Engineer: The target is LivF, the high-affinity branched-chain amino acid transport ATP-binding protein from Pseudomonadota.

Target sequence: MILQASKLVAYIEGAKVLREVDLDIRAGETVALIGRNGAGKTSLLRGIMGTLPLAQGSLLYQGQSLAAREAHARAGLGIGFAPEERRLIGKFTVIENMMVPAWACKLSAQQIRERLDLIYSVAPELEQLNHRLGGLLSGGQQKMVALGRALMAGENLVLLDEPFQGLAPALALRYADSLKTLRARKPDLAVLITESNPKLLQPMADRIVTIERGEIISEESSQ

Starting minibinder: QSSEEEKERRRERIEAQILRQAERFKRLERELKNADPPDKKEIRRKERKVARKILRLVLRYINV

Modelled complex:
């Protein structure tokens, strides 16, 4: 078990946005978290990342509580994150954006080479963009760089917040193909992906979990 | 719309902080290359602190 979330409760400005959420993720498992905007998808990811305080419940990562760990320390545990919208540092180059977790977590030169090799196998176009400023990229390119940054940190778990949102169909399919390649290249990596529409995730996810109004309302295995 | 303008100003302030810490990181990298071996350990410790601050700021930037 990579992640065990039990009865998570969270508030934003007095409103309860997570209502006793339970979610377990196994090593190598791809879980799709499906729901409408405002259903609690991003709030759950932020709770796992440590950027949204949890009022109740427990959150275990590899059997150890995350409660005492600040958000930046969680990247050092091998948790990566790709946000829904353009969230690159615009004045950093592509490679600089991807290197932030490596600097913070003190990855060795060998670890960095291995993770860059993984990143470029998943998204070959990034290697040619390395010196381009993040602010000059298209939205689709920014999403691929954000995936690369998440993979730099994500040794064990990667959180992807609506990765297909706003992409033209051809780009969304290419992103989905990148995720299939990722799974083949790093079979022990757990992935939690949020989306409003399950269509592209259904053939690649091991489980479809539906959230509504801050509650898990169903869970289906794709076995 | 004014909420989105507020978020953008906050992002700009955080980005400026990130850039300042990145310059400090680069300066520490140069100090490390020029340091005698007894001094390298303390420089690496300072470098790690700056890098962690950069990541903390990036996470705030992402979540604005």
């Amino acid at each position: 078990m990579i992640l065990q979330a039990s009865k998570l409760v969270a508030y934003i400005e007095g409103a309860k946005v997570l209502r006793e959420v339970d979610l377990d993720i196994r090593a190598g498992e791809t879980v799709a978290l499906i729901g409408r905007n405002g259903a609690g998808k991003t709030s759950l990811l932020r709770g796992i990342m440590g950027t949204l305080p949890l009022a109740q419940g427990s959150l275990l990562y590899q059997g150890q509580s995350l409660a005492a760990r600040e958000a930046h320390a969680r990247a050092g545990l091998g948790i990566g994150f790709a946000p829904e919208e353009r969230r690159l540092i615009g004045k950093f180059t592509v490679i600089e954006n991807m290197m932030v977790p490596a600097w913070a977590c003190k990855l060795s030169a060998q670890q960095i080479r291995e993770r860059l090799d993984l990143i470029y196998s998943v998204a070959p176009e990034l290697e040619q963009l390395n010196h381009r400023l993040g602010g000059l990229l298209s939205g689709g390119q920014q999403k691929m760089v954000a995936l690369g940054r998440a993979l730099m940190a994500g040794e064990n778990l990667v959180l992807l917040d609506e990765p297909f949102q706003g992409l033209a169909p051809a780009l969304a399919l290419r992103y989905a193909d990148s995720l299939k390649t990722l799974r083949a290249r790093k079979p022990d990596l757990a992935v939690l992906i949020t989306e409003s529409n399950p269509k592209l995730l259904q053939p690649m996810a091991d489980r479809i979990v539906t959230i509504e109004r801050g509650e898990i309302i169903s869970e289906e295995s794709s076995q | 719309q004014s909420s989105e303008e507020e978020k953008e100003r906050r992002r700009e302030r955080i980005e400026a902080q990130i850039l300042r810490q990145a310059e400090r990181f680069k300066r520490l990298e140069r100090e490390l290359k020029n340091a005698d071996p007894p001094d390298k350990k303390e420089i690496r410790r300072k470098e790690r602190k700056v890098a962690r601050k950069i990541l903390r700021l990036v996470l705030r930037y992402i979540n604005v």

Analyst: Every structure and binding outcome here is a computed prediction, with no experiment behind it.

Engineer: In the binder's second helix, V58 touches target I89, L59 touches A71 and H72, and N63 meets T51 and hydrogen-bonds to R46. I'm worried V58L+L59H+N63T might wreck binding. Should I be?

Analyst: No, binding is predicted to improve, and this becomes the baseline. L58 reaches target V100 and P101. H59 keeps leucine's neighbours and adds hydrogen bonds to the backbone of M49 and A71, while T63 rests against M49, T51 and F81. Histidine probably suits a site offering both surface to cover and backbone to bond with, though the changes share the credit.

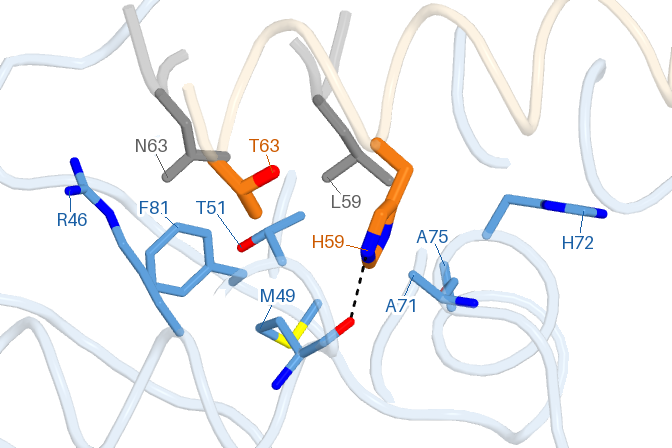
L59H and N63T near target R46, M49, T51, A71, H72 and F81, with old side chains gray, new ones orange and target residues blue. These views use one predicted model apiece and draw its polar contacts as dashes; the description keeps to bonds found in a majority of the models.

Engineer: Binder R11, in the first helix, lies against the like-charged target R87. E15 touches I89 and bonds to G90's backbone, and Y61 bonds to L88's. Does R11F+E15K+Y61W gain or lose affinity?

Analyst: It loses a lot of predicted affinity. The binder shifts, K15 finds no steady partner, and F11 and W61 lean on target R87. Losing the backbone bonds to G90 and L88 may loosen the hold on that loop.

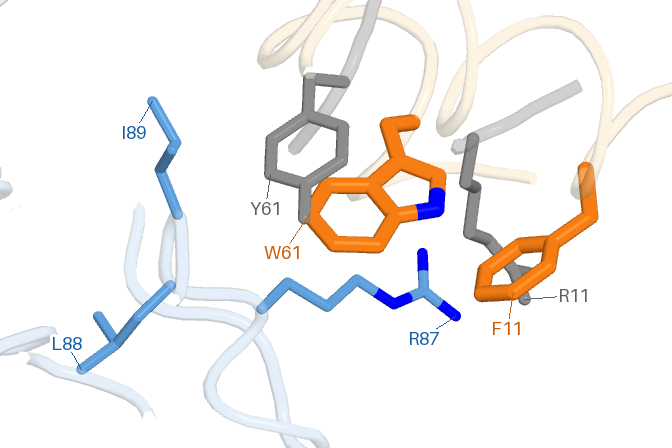
Y61W and R11F beside target R87, L88 and I89.

Engineer: Binder A22 touches target F92 and W103, E47 forms a salt bridge with K106, and I62 sits against F81 and P83. Hypothetically, would A22E+E47A+I62L make binding worse or better?

Analyst: Much worse, by prediction. E22 puts a negative charge near target E96, and A47 gives up the bridge. L62 keeps its neighbours and adds R87 and R149, so the charge changes are the likelier culprits.

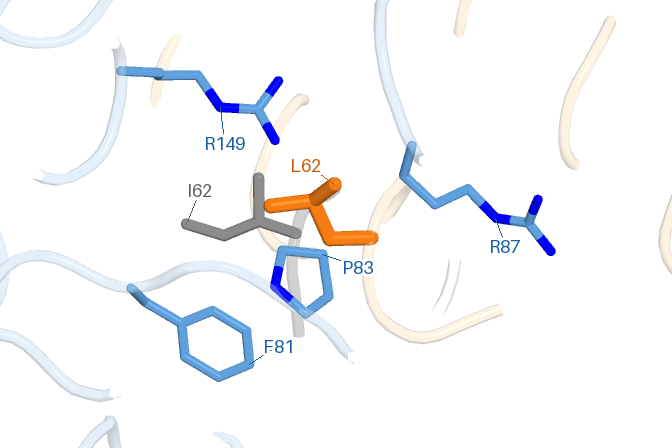
I62L among target F81, P83, R87 and R149.

Engineer: Binder L19, in the first helix, touches target I89, K91 and F92. Is L19A an improvement over the baseline?

Analyst: Yes, a predicted improvement, and it is carried forward. A19 touches only target F92. The contacts don't explain the gain, though a smaller side chain might let the helix settle more comfortably against the loop.

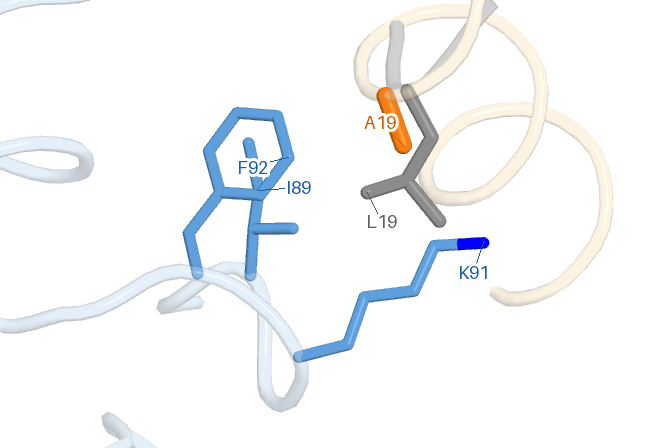
L19A beside target I89, K91 and F92.

Engineer: Binder R11 still adjoins target R87, I18 touches I89, and L58 covers V100 and P101. True or false: with R11Q+I18E+L58Q, the binder no longer binds as well as the baseline.

Analyst: True, it is predicted to bind less well, and it docks differently. Q11 and E18 only graze target R87, while Q58 bonds to its backbone. Polar groups at binder positions 18 and 58 probably fit the hydrophobic surface poorly.

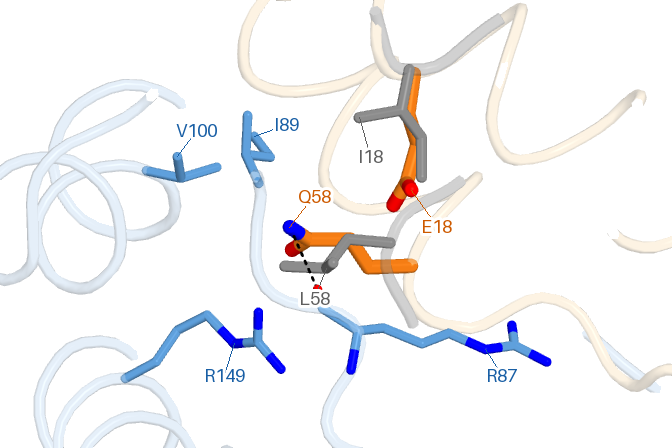
L58Q and I18E near target R87, I89, V100 and R149, with the old binder laid onto the new pose.

Engineer: Binder A19 touches target F92, F25 touches W103, and I54 touches A104. Claim: A19G+F25W+I54K and the baseline bind about equally. True or false?

Analyst: False, the variant is predicted to be far worse, with no reliable placement and so no contacts to read. Glycine may weaken the helix, tryptophan may crowd target W103, and lysine brings charge to a nonpolar spot.

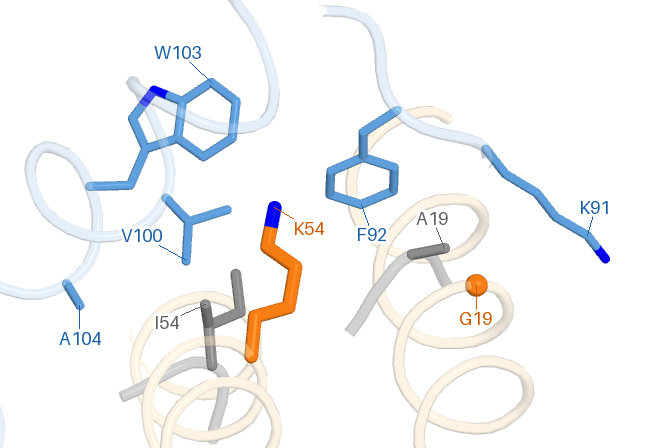
I54K and A19G with target K91, F92, V100, W103 and A104.

Engineer: Binder E15 holds target I89 and G90, A22 lies by F92 and W103, and I62 meets F81 and P83. Should I worry about E15W+A22W+I62L?

Analyst: Yes, binding is predicted to worsen greatly, and again the binder has no dependable position. Two bulky tryptophans on the first helix may not fit, but the cause is unresolved.

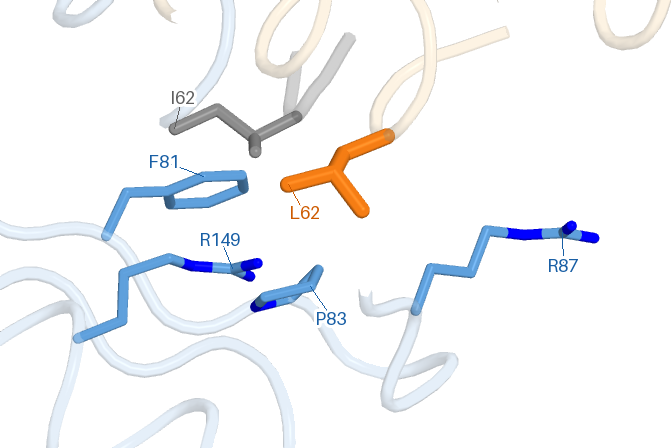
I62L with target F81, P83, R87 and R149.

Engineer: Binder R11 neighbours target R87, R48 lies along K106, and A51 touches A104 and K106. Tell me whether R11M+R48L+A51V gains or loses affinity.

Analyst: It loses heavily in the prediction. L48 touches target A104 and K106, V51 reaches V100, W103 and A104, and M11 only brushes R87. The binder shifts, and its E15 and A19 lose their contacts with the loop. Valine's extra bulk may lever it out of place.

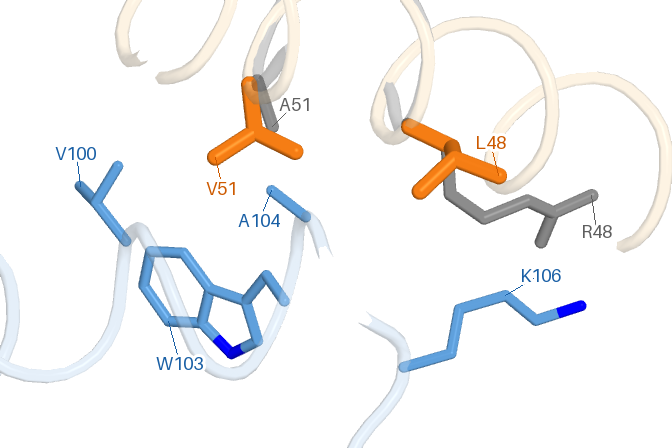
A51V and R48L near target V100, W103, A104 and K106, with the old binder laid onto the new pose.

Engineer: Binder A22 touches target F92 and W103, R56 touches H72, and I62 touches F81 and P83. Would A22K+R56I+I62L be worse or better?

Analyst: Better, as modelled, and it becomes the baseline. K22 keeps the aromatic contacts and adds a salt bridge to target E96, while I56 and L62 keep their predecessors' partners. Binder E8 and R11 now bridge to target R87 and E85, although E15 loses its bond to G90. Lysine plausibly offers a nonpolar stem for the rings and a positive tip for E96, where glutamate would be repelled. Its share of the gain isn't isolated.

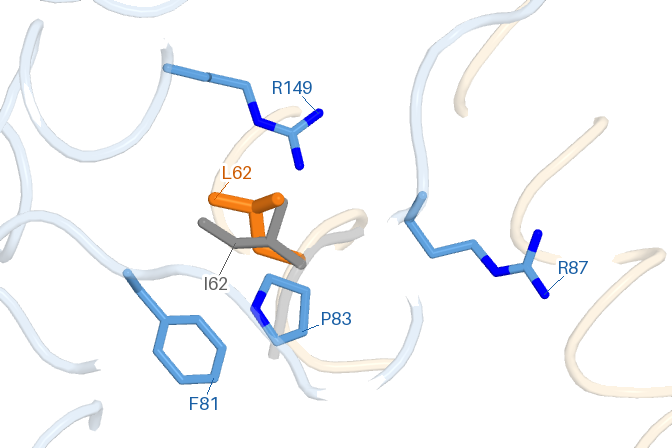
I62L amid target F81, P83, R87 and R149.

Engineer: Binder E15 touches target I89, R44 has no steady partner, and E47 bridges to K106. Is E15K+R44Q+E47Q an improvement?

Analyst: No, it's a large predicted step backward. K15 still touches target I89, Q44 stays unengaged, and Q47 has only a hydrogen bond to K106. The bridges from binder E8 and R11 also vanish. Weaker charge pairing is a plausible cause.

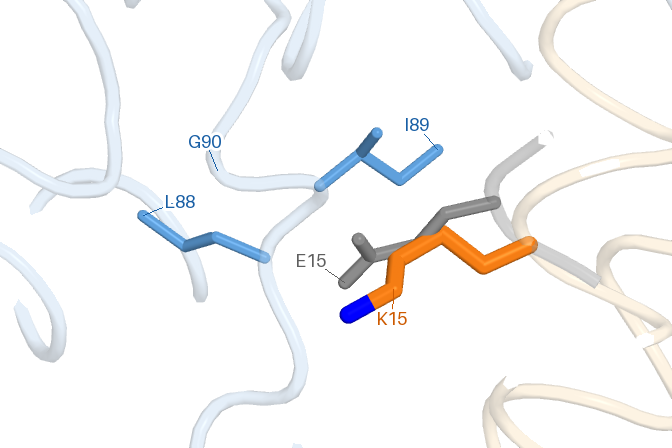
E15K beside target L88, I89 and G90.

Engineer: Binder A51 touches target A104 and K106, I56 touches H72, and L62 touches F81 and P83. True or false: with A51G+I56T+L62I, binding falls below the baseline's.

Analyst: True, it is predicted to fall far below. The binder shifts, and G51 hardly reaches target W103 and A104. T56 stays by H72, while I62 keeps P83 and makes a backbone bond to R87 but leaves F81. Glycine and threonine favor helices less, which may compound the thinner packing.

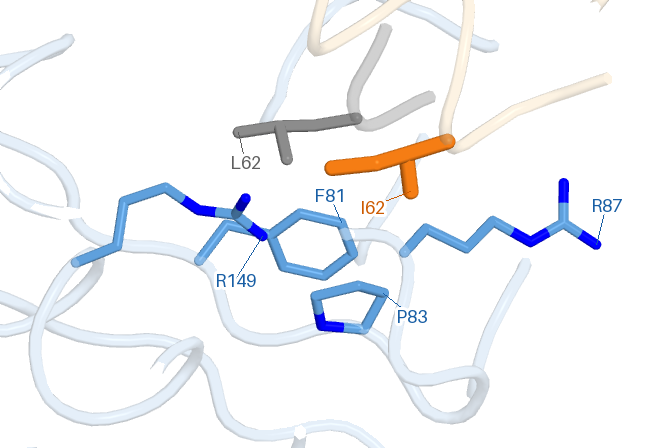
L62I among target F81, P83, R87 and R149.

Engineer: Binder E15 touches target I89, F25 touches W103, and R48 touches K106. Claim: E15K+F25L+R48Q binds about as well as the baseline. True or false?

Analyst: False, predicted binding is much worse. K15 and L25 keep those partners, Q48 only skims target K106, and binder E8 and R11 again lose their bridges. E15K recurs in large losses, perhaps because it adds positive charge near target R87 and K91, but it always comes with other changes.

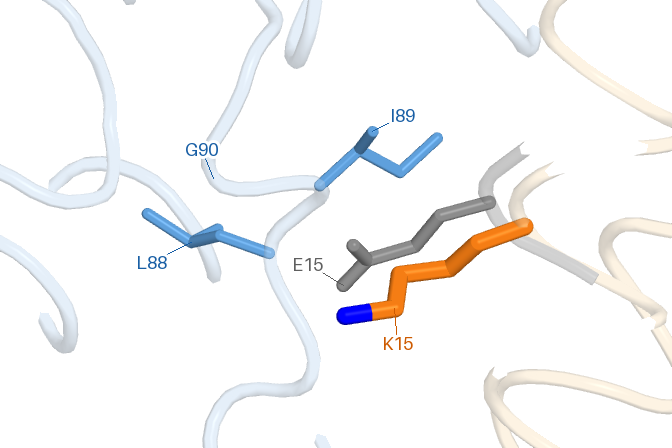
E15K next to target L88, I89 and G90.

Engineer: Binder A16, in the first helix, has no steady target contact. Might A16E wreck binding?

Analyst: No, it seems to leave predicted binding alone, and the baseline keeps A16. E16 just grazes target K91, probably too peripheral to matter. Binder E8 loses its bridge to target R87, which suggests that bridge is dispensable.

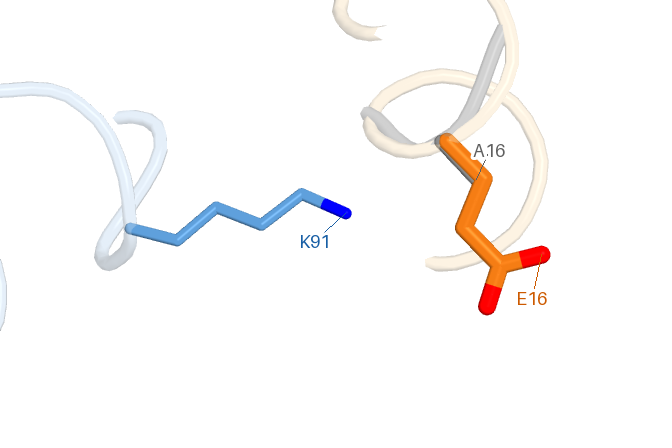
A16E beside target K91.

Engineer: Binder L58 covers target V100 and P101, Y61 touches R87 and I89 and bonds to L88's backbone, and L62 meets F81 and P83. Does L58R+Y61F+L62I gain or lose affinity?

Analyst: It loses a great deal of predicted affinity, and no trustworthy pose emerges. Arginine brings charge to a hydrophobic patch and phenylalanine lacks tyrosine's hydrogen-bonding hydroxyl, so either could contribute.

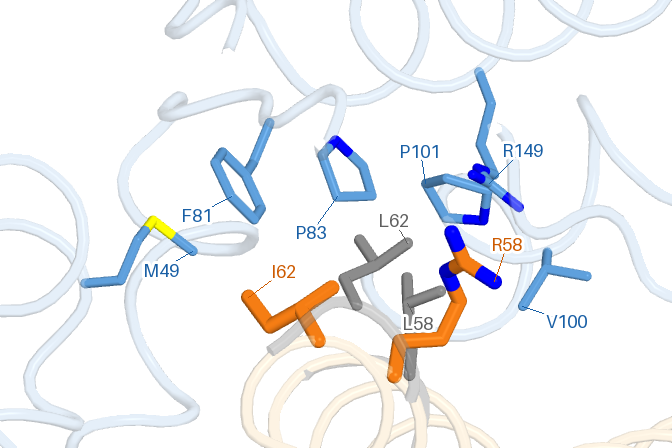
L62I and L58R near target M49, F81, P83, V100, P101 and R149, with the variant laid onto the earlier design's pose.

Engineer: Binder E4 is near the like-charged target E85, F25 touches W103, and L55 touches H72 and A104. Would E4D+F25A+L55Y be worse or better?

Analyst: Worse, in the prediction. D4 and A25 have no steady partners, and Y55 touches target R74, A75 and A104 but leaves H72. Binder K26 loses its bridge to E96, and H59 its bond to A71. Uncovering W103 and enlarging position 55 may both disturb the fit.

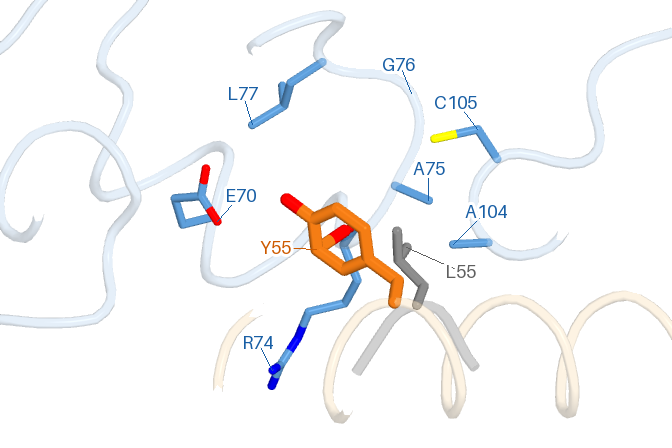
L55Y near target E70, R74, A75 and A104.

Engineer: Which design is best overall?

Analyst: The one carrying L19A+A22K+R56I+V58L+L59H+I62L+N63T, predicted to bind far better than the start, with a confidently modelled interface.

Final sequence: QSSEEEKERRRERIEAQIARQKERFKRLERELKNADPPDKKEIRRKERKVARKILILLHRYLTV

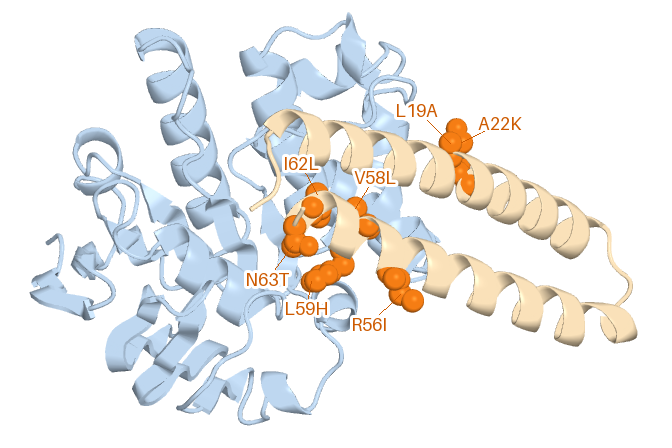
The whole final complex, with the target pale blue, the binder pale orange and side chains that differ from the start as orange spheres.

Engineer: So what does this target want from a binder?

Analyst: The predictions favor a nonpolar face edged with matching charges. On the binder's second helix, that means leucine at 58 for target V100 and P101, leucine at 62 for F81 and P83, and threonine at 63 near M49. H59 and Y61 add hydrogen bonds to the target's backbone, while A51, I54 and L55 cover A104.

On the first helix, they favor hydrophobic I18 for target I89 and F92, a small alanine at 19, and aromatic F25 for W103. Binder K22 and K26 pair with target E96, E47 with K106, and R11 with E85.

They disfavor polar or charged residues at binder positions 18, 54 and 58, glutamate or tryptophan at 22, lysine at 15, and glycine at 19 or 51. Replacing F25, E47 or Y61 also accompanies predicted losses. Only L19A and A16E stand alone, so the other preferences are inferred from combinations.